Designing an antibody against a KTSC domain

The target was a small KTSC domain-containing protein, and the binder was an antibody Fv with a heavy and a light chain. The site was a largely helical surface, edged by loops, where hydrophobic side chains lay beside charged ones.

Target sequence: MNLKPVSSSRMNAVGWENNTMFIKFKDGSVYAYMNVSESHYIDFINSPSLGSALARFDKIHPYHRV

Starting design: VH: QVQLVESGGGLVQPGGSLRLSCAASGLTFSEYLFNWVRQAPGKGLEWVSVITLNGNAYYADSVKGRFTISRHNSKNTLYLEMNSLRPEDTAVYYCARFLSVTIFGMGVWGQGTTVTVSS VL: DIQLTQSPSSLSASVGDRVTITCQASQDIGDFLNWYQQKPGKAPKLLIYDATNLHTGVPSRFSASGSGTDFTFTISSLQPEDIATYYCQHDYLSREITFTFGGGTKVEIK

The two are predicted to dock like this:
């Protein structure tokens, strides 16, 4: 699956597959956010502030480093 | 039309228990976070609890250890189990839904159900 | 816990007046602040989310500004149907999740 570039101070790219959102950070790390529906992913990528959206995701979706 | 309808309020003695329900319709229940918010007679709004998509729960300090929020996604229903009730728990209890997982304004509210804790 | 202090606790104004309500947070909460209207005997209604964004269907006479610790809510021209209590509420995510409301501001028509 291909990650799409995003404009953010911390994130380089984001992708979604099989109810999992992937984020590649500027430091090269990749994280998988679990239990993310396609509608949740669309809400995330359309947020005017990806940093604020991620702060909320960190509290509501389990995640781990890939 | 999105609707939230609370039920289960009533009169209970101090130390007693009640279970409140919030029935949701017109939405995909499993995709949202839900809150309980209460309002004592003549007082302001007090946030009580939130439950996340995967069932994690958070509470105001005033109710921790006594109240349990839960959700049953296939029944489109939110619950609040209230134990060890005190007179200060007397309030109208609202369920409320955040607009989305990225916007935590509570844009959908029920009509409220009244809990009275009195001897 | 993050505390929100609303001022004033009540006010009375004439139709057409500009009304301003303030909300001060006990710590920097960024833009994580929402505003609600509650009419007597009714559930609250969301007016503004994320400090400045007008919720769908809310009249344009309502607006809000601020970030960090100091927030302002404004009704540009008070209408009779705006008699209500107004609340600020934060959704700032710290180690402890609490979504505290301010004490409310009761708005009446002279």
């Amino acid at each position: 699956m291909n990650l799409k570039p995003v404009s953010s101070s911390r994130m380089n790219a984001v992708g979604w597959e099989n109810n999992t959102m992937f984020i590649k950070f500027k430091d090269g790390s990749v994280y998988a956010y679990m239990n993310v529906s396609e509608s949740h992913y669309i809400d995330f990528i359309n947020s005017p502030s990806l940093g604020s959206a991620l702060a909320r995701f960190d509290k509501i979706h389990p995640y781990h480093r890939v | 039309q999105v609707q939230l309808v609370e039920s289960g309020g009533g009169l209970v003695q101090p130390g007693g228990s009640l279970r409140l329900s919030c029935a949701a319709s017109g939405l995909t229940f499993s995709e949202y976070l839900f809150n309980w918010v209460r309002q004592a007679p003549g007082k302001g709004l007090e946030w009580v609890s939130v439950i996340t998509l995967n069932g994690n729960a958070y509470y105001a300090d005033s109710v921790k250890g006594r109240f349990t929020i839960s959700r049953h996604n296939s029944k489109n229903t939110l619950y609040l189990e209230m134990n060890s009730l005190r007179p200060e728990d007397t309030a109208v209890y609202y369920c409320a839904r955040f607009l989305s997982v990225t916007i935590f304004g509570m844009g959908v509210w029920g009509q409220g159900t009244t809990v009275t804790v009195s001897s | 816990d993050i505390q929100l202090t609303q001022s004033p606790s009540s006010l009375s104004a004439s139709v057409g007046d500009r009304v301003t309500i303030t909300c001060q947070a006990s710590q920097d909460i960024g833009d994580f602040l929402n505003w609600y209207q509650q009419k007597p005997g009714k559930a609250p209604k969301l007016l503004i989310y994320d400090a400045t964004n007008l919720h769908t269907g809310v009249p344009s006479r309502f607006s809000a500004s601020g970030s960090g610790t100091d927030f302002t809510f404004t009704i540009s021209s008070l209408q009779p149907e705006d008699i209500a209590t107004y609340y600020c509420q934060h959704d700032y995510l710290s180690r402890e999740i609490t979504f505290t409301f301010g004490g409310g501001t009761k708005v009446e028509i002279k």

Residues are numbered sequentially along each chain, and those marked heavy or light belong to the antibody. Every structure and every effect on binding described here was computed, and none was measured.

In the starting design, heavy Val101 and Thr102 of CDR-H3 lay against target Phe57 and its neighbors, while heavy Leu33 and Thr52 packed on target Ile60. Light Asp50 and Asp91 formed salt bridges with target Arg56. At the edges, heavy Glu31 hydrogen-bonded to target Ser37, Ser39 and His40, and CDR-L3 met target Lys59. This design was the first lead.

The likely effect of heavy T102Y + heavy F104Q + light D50Q + light R95Q was weaker binding. The complex could not be modelled with confidence, so the new contacts were unknown. Heavy Thr102 had packed on target Asp43, Ala53 and Phe57, heavy Phe104 and light Asp50 had engaged target Arg56, and light Arg95 had grazed target Lys59. Added bulk, lost aromatic packing or a lost salt bridge could each have been responsible.

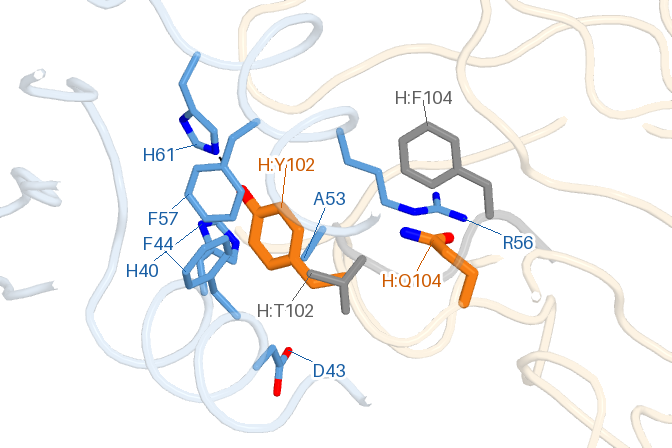
Heavy T102Y and F104Q near target Asp43, Ala53, Arg56 and Phe57, with old side chains in gray, new ones in orange and target residues in blue. Dashes in these pictures mark polar contacts in a single prediction; some don't hold up in repeat predictions, and the text doesn't count them.

Heavy E31D, in CDR-H1, was predicted to compromise affinity, and it too gave no reliable structure. Aspartate keeps the charge of glutamate but is one carbon shorter, so it may have lacked the reach for target Ser37, Ser39 and His40. The starting design remained the current lead.

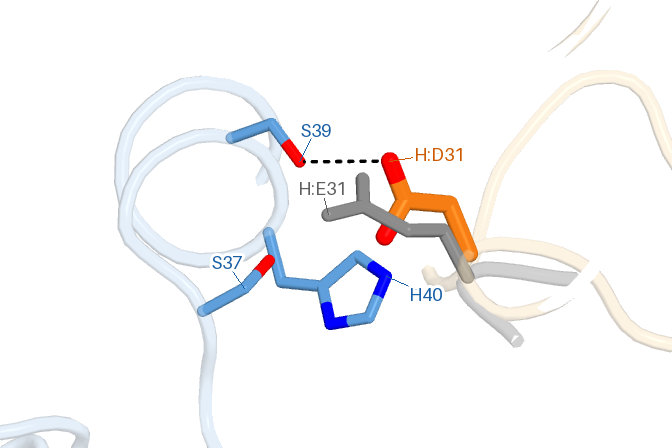
Heavy E31D with target Ser37, Ser39 and His40.

If heavy T102V was made, the antibody was expected to bind better. Valine kept the packing on target Asp43, Ala53 and Phe57 and the backbone hydrogen bond to target Arg56. It has nearly the shape of threonine, with a methyl replacing the hydroxyl, and probably suited this partly greasy patch because it buried no polar group. This variant became the current lead.

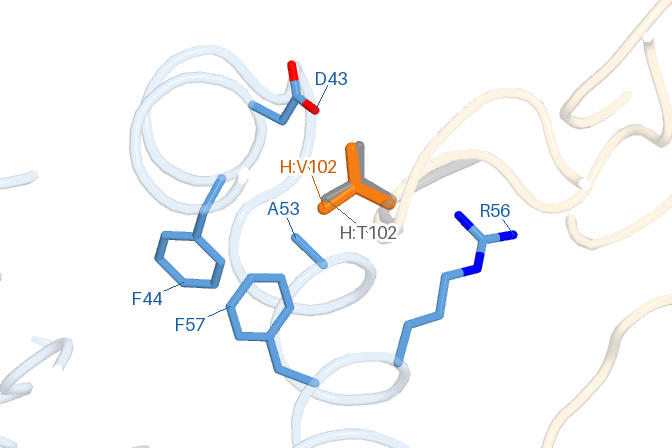
Heavy T102V with target Asp43, Phe44, Ala53, Arg56 and Phe57.

With light D91E in place, the antibody appeared in the model to outbind the current lead by a wide margin. Both acids formed a salt bridge with target Arg56 from CDR-L3, but the longer glutamate may have reached it with better geometry. Nearby, light Leu93 traded packing on target Lys59 for target Ala55. The substitution was carried forward.

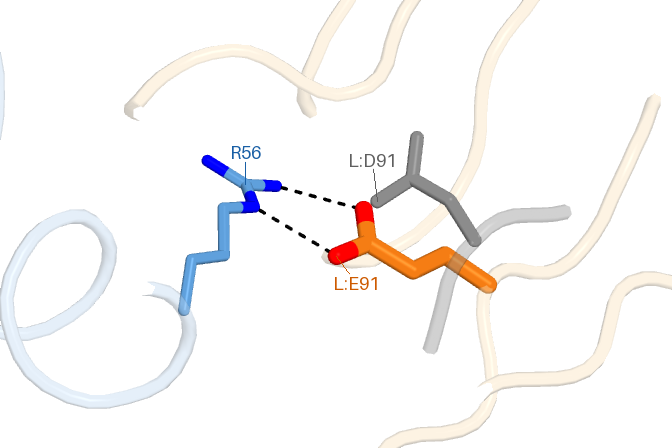
Light D91E with target Arg56.

What light N53R did to predicted binding was essentially nothing. The asparagine in CDR-L2 had no steady partner, whereas arginine reached target Pro48, and heavy Asn54 also packed on target Pro62. These peripheral contacts apparently added little, and the current lead stayed.

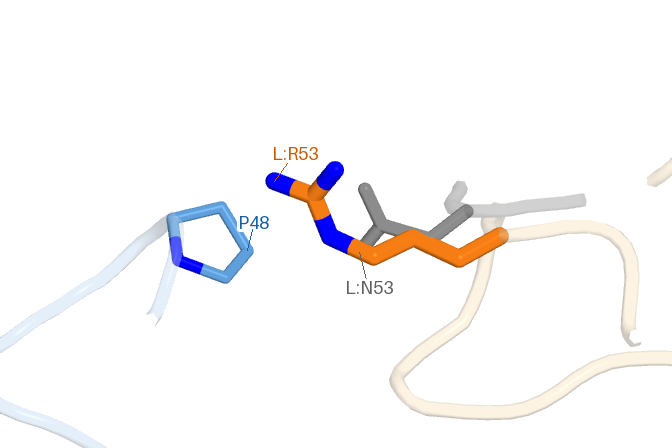
Light N53R with target Pro48.

The model suggested that heavy E31Y + heavy L33V + heavy I103T + light R95K left affinity lower than before. Heavy Tyr31 kept the backbone hydrogen bond to target His40, but packed on target Ser37, whereas glutamate in the current lead had packed on the histidine. Heavy Val33 still met target Ile60, and heavy Thr103 and light Lys95 only brushed target Arg56 and Lys59, like their predecessors. Given the aspartate result, losing heavy Glu31 was a plausible cause, though this variant did not isolate it.

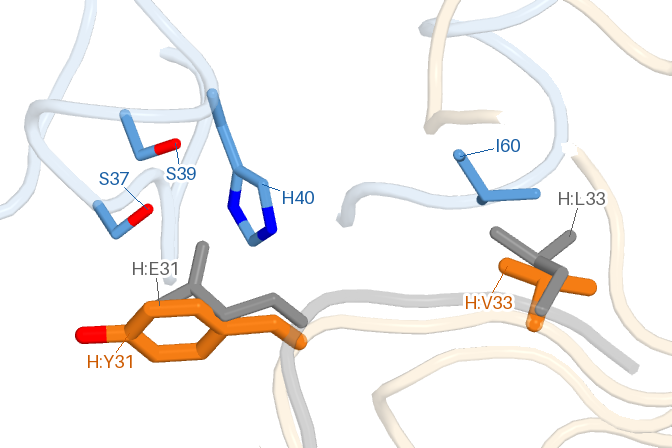
Heavy E31Y and L33V with target Ser37, Ser39, His40 and Ile60.

The likely effect of heavy L33V alone was binding neither stronger nor weaker. The smaller CDR-H1 side chain still packed on target Ile60, now joined by heavy Phe104, and heavy Asn54 picked up target Asn35 and Pro62. Either branched hydrophobe seemed to serve, and the substitution was not adopted at this point.

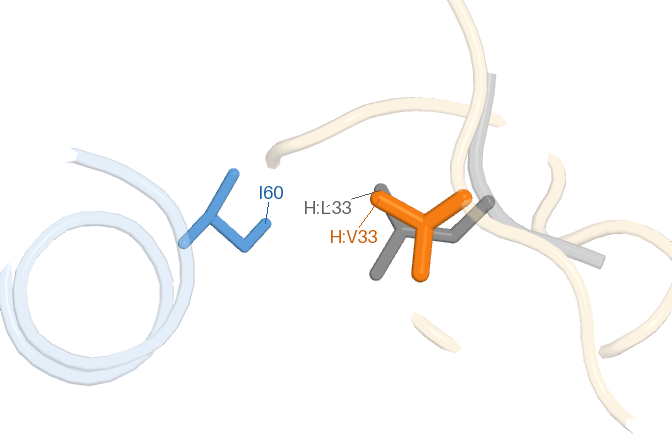
Heavy L33V with target Ile60.

Heavy F98L was predicted to spare affinity. Neither residue at this CDR-H3 position made steady contact with the target. Around target Ile60, heavy Leu53 and Phe104 moved in as heavy Thr52 let go, apparently an even exchange, and the current lead was kept.

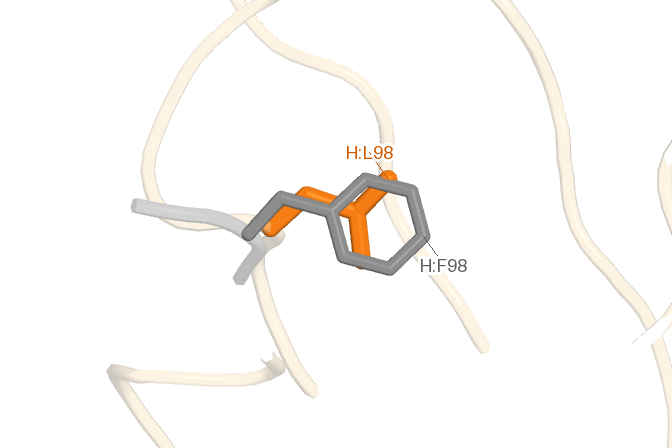
Heavy F98L, with no target residue close enough to be drawn.

If heavy Y58M was made, the antibody was expected to bind about equally well. The CDR-H2 tyrosine had only skimmed target Lys59, so there was probably little to lose when methionine made no steady contact. Heavy Leu53 gained packing on target His40, but the variant did not displace the current lead.

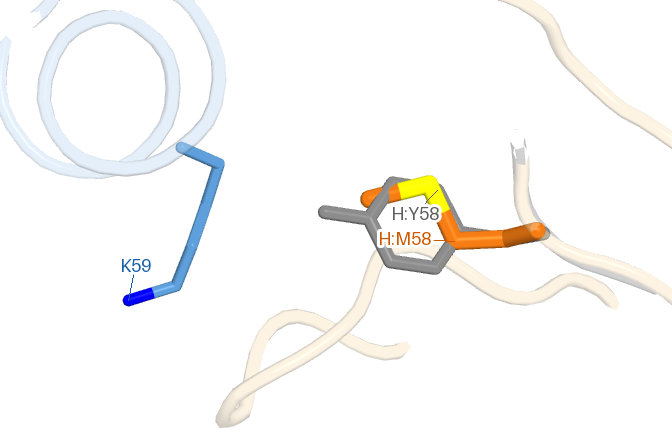
Heavy Y58M with target Lys59.

With light D50G in place, the antibody appeared in the model to fall far short of the current lead. Glycine could not replace the salt bridge from CDR-L2 to target Arg56, and light Leu93 also lost target Ala55. The arginine seemed to need this acid as well as light Glu91. That fitted the earlier variant containing light D50Q, which had also removed the charge.

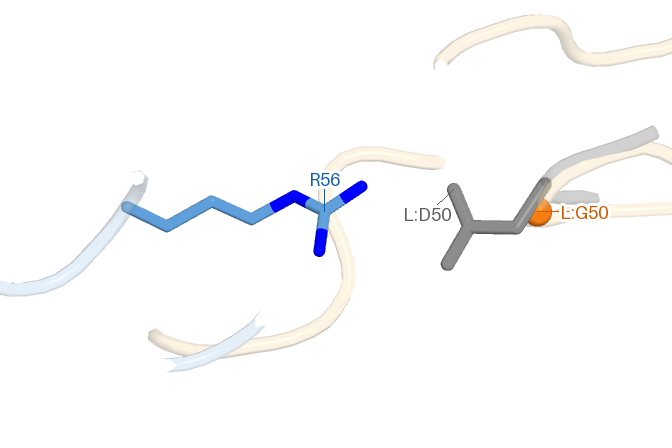
Light D50G with target Arg56.

What heavy L53R did to predicted binding was reduce it sharply. The CDR-H2 leucine had only lightly touched target His40 and His61, while arginine packed on the former and hydrogen-bonded to the backbone of target Asn35. These added contacts did not explain the loss. One possibility was that confining a long, charged side chain beside the histidines cost more than it returned.

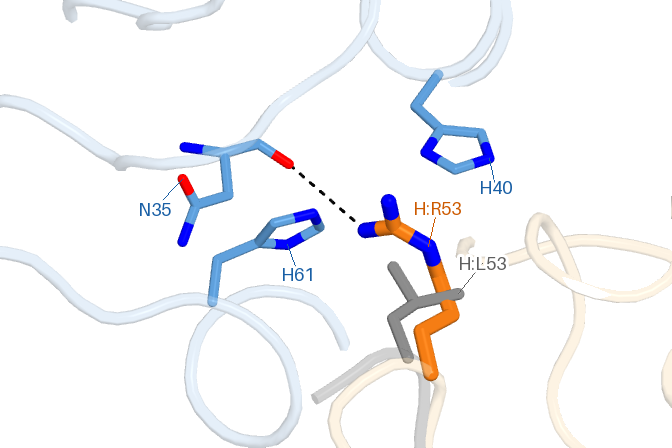
Heavy L53R with target Asn35, His40 and His61.

The model suggested that heavy L33V + heavy I103V + light N53R + light Y92D left affinity higher than before, and this variant became the current lead. Heavy Val33 stayed on target Ile60, joined by heavy Phe104, and light Arg53 reached target Pro48. Heavy Val103 grazed target Arg56 as isoleucine had, and light Asp92, like the tyrosine, had no steady partner. Light Leu93 regained packing on target Lys59 and took over the backbone hydrogen bond to it from light Ser94. Heavy L33V and light N53R had each been neutral alone, so the gain may have come from the other substitutions or from the combination.

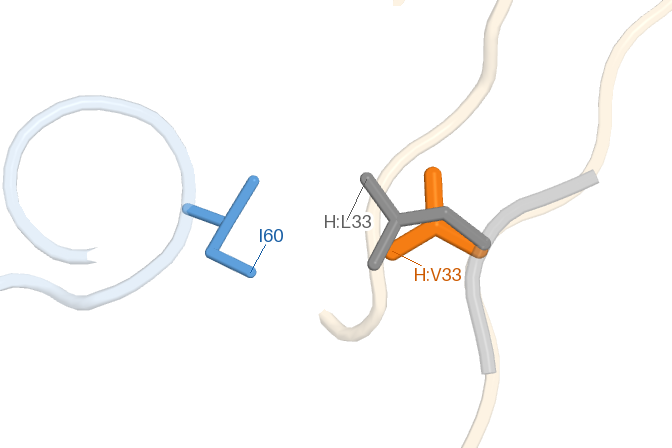
Heavy L33V with target Ile60.

The likely effect of light R95E was no real change in binding. In the current lead, this CDR-L3 position held target Lys59 through a backbone hydrogen bond, and glutamate preserved it. That probably explained why reversing the charge mattered so little, and arginine was retained.

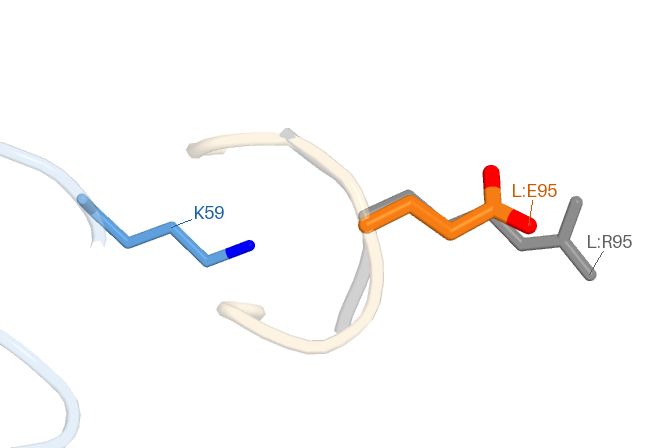
Light R95E with target Lys59.

Light L93V was predicted to leave affinity largely intact. Valine kept the backbone hydrogen bond to target Lys59 but gave up leucine's packing on target Ala55, Arg56 and Lys59. Light Arg95 also lost its hydrogen bond, while heavy Leu53 gained target Ile60. The contacts did not clearly explain why these losses were tolerated, and the current lead stood.

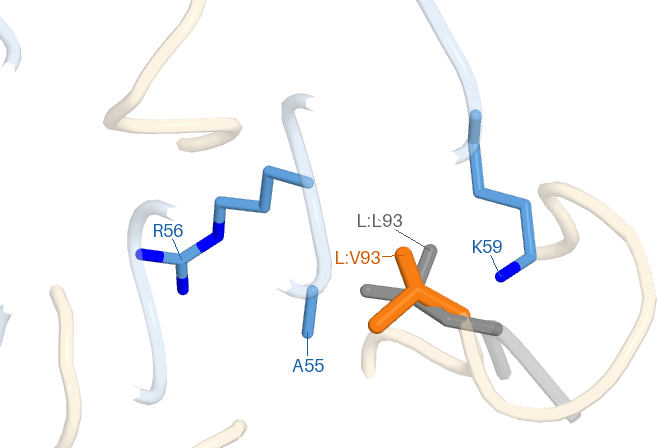
Light L93V with target Ala55, Arg56 and Lys59.

If heavy G107D was made, the antibody was expected to bind much as before. Neither residue at this CDR-H3 position had a steady target contact, so the new charge presumably sat too far away to matter. It was not kept.

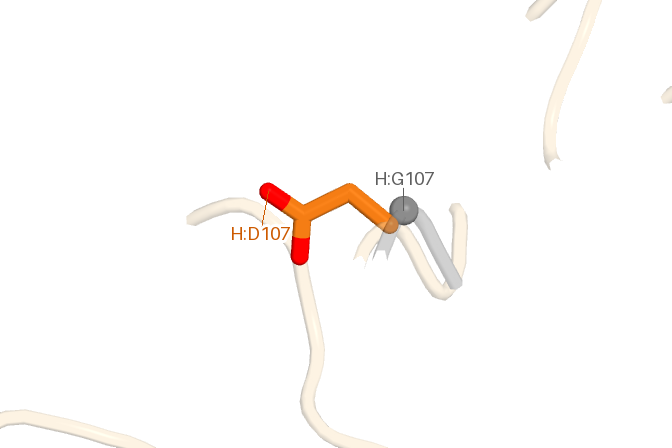
Heavy G107D, with no target residue close enough to be drawn.

With light E96Q in place, the antibody appeared in the model to match the current lead. Both CDR-L3 side chains merely brushed target Lys59. With no salt bridge to lose, removing the charge seemed harmless, and the lead was unchanged.

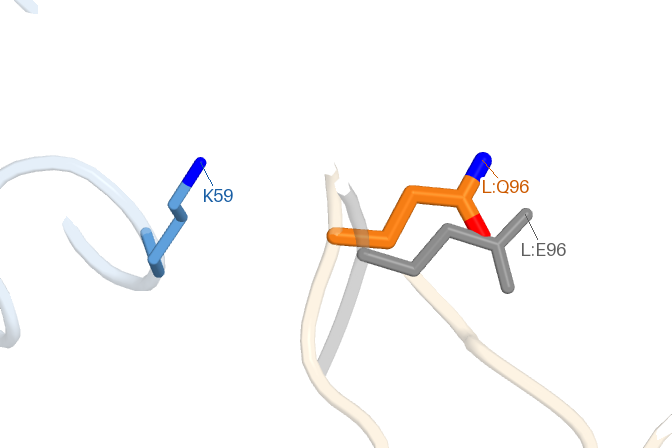
Light E96Q with target Lys59.

What heavy N54S did to predicted binding was next to nothing. The CDR-H2 asparagine had glancing contacts with target Asn35, Ile60 and Pro62, and serine kept only the one with the isoleucine. This edge position apparently contributed little, so asparagine stayed.

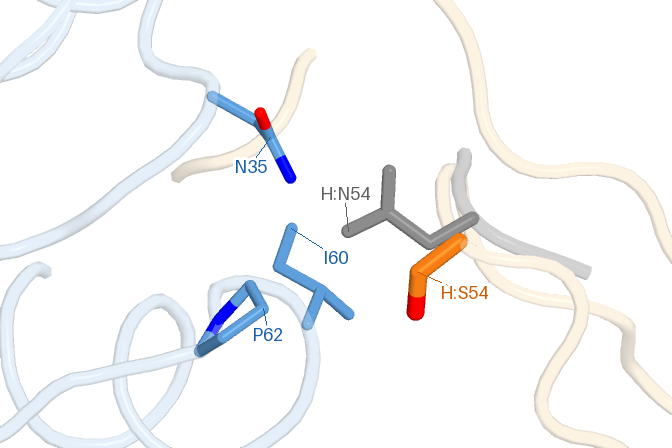
Heavy N54S with target Asn35, Ile60 and Pro62.

The best design overall carried heavy L33V + heavy T102V + heavy I103V + light N53R + light D91E + light Y92D. It was predicted to bind far better than the start, with a confidently modelled interface.

Final design: VH: QVQLVESGGGLVQPGGSLRLSCAASGLTFSEYVFNWVRQAPGKGLEWVSVITLNGNAYYADSVKGRFTISRHNSKNTLYLEMNSLRPEDTAVYYCARFLSVVVFGMGVWGQGTTVTVSS VL: DIQLTQSPSSLSASVGDRVTITCQASQDIGDFLNWYQQKPGKAPKLLIYDATRLHTGVPSRFSASGSGTDFTFTISSLQPEDIATYYCQHEDLSREITFTFGGGTKVEIK

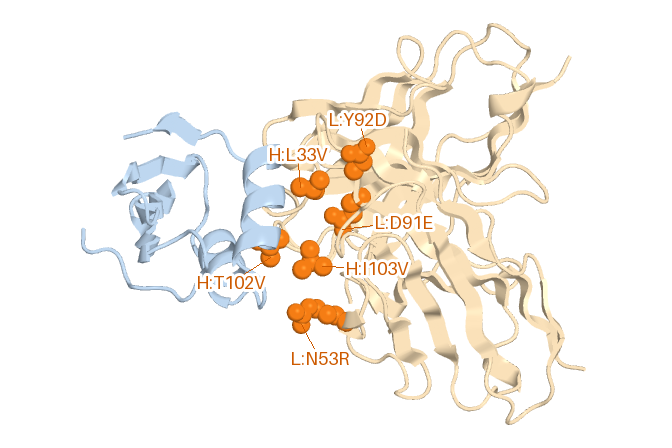
The final complex, with the target in pale blue, the antibody in pale orange and side chains that differ from the start as orange spheres.

Above all, the predictions favored a pair of acids around target Arg56, with aspartate at light 50 and glutamate at light 91. Light Phe32 and heavy Phe104 packed on the same arginine. The patch around target Phe57 and Ile60 suited compact hydrophobes: valine rather than threonine at heavy 102, alongside heavy Val101 and either leucine or valine at heavy 33. Glutamate remained the preferred residue at heavy 31, beside target Ser37 and His40. Target Lys59 was held by backbone hydrogen bonds and packing from CDR-L3, and the side chains tested there could vary.

The predictions argued against removing the acid at light 50, shortening the acids at heavy 31 or light 91, and placing arginine at heavy 53. Extra contacts at the rim brought no predicted gain on their own, and the clearest improvements from single substitutions came from refining side chains already at the center of the site.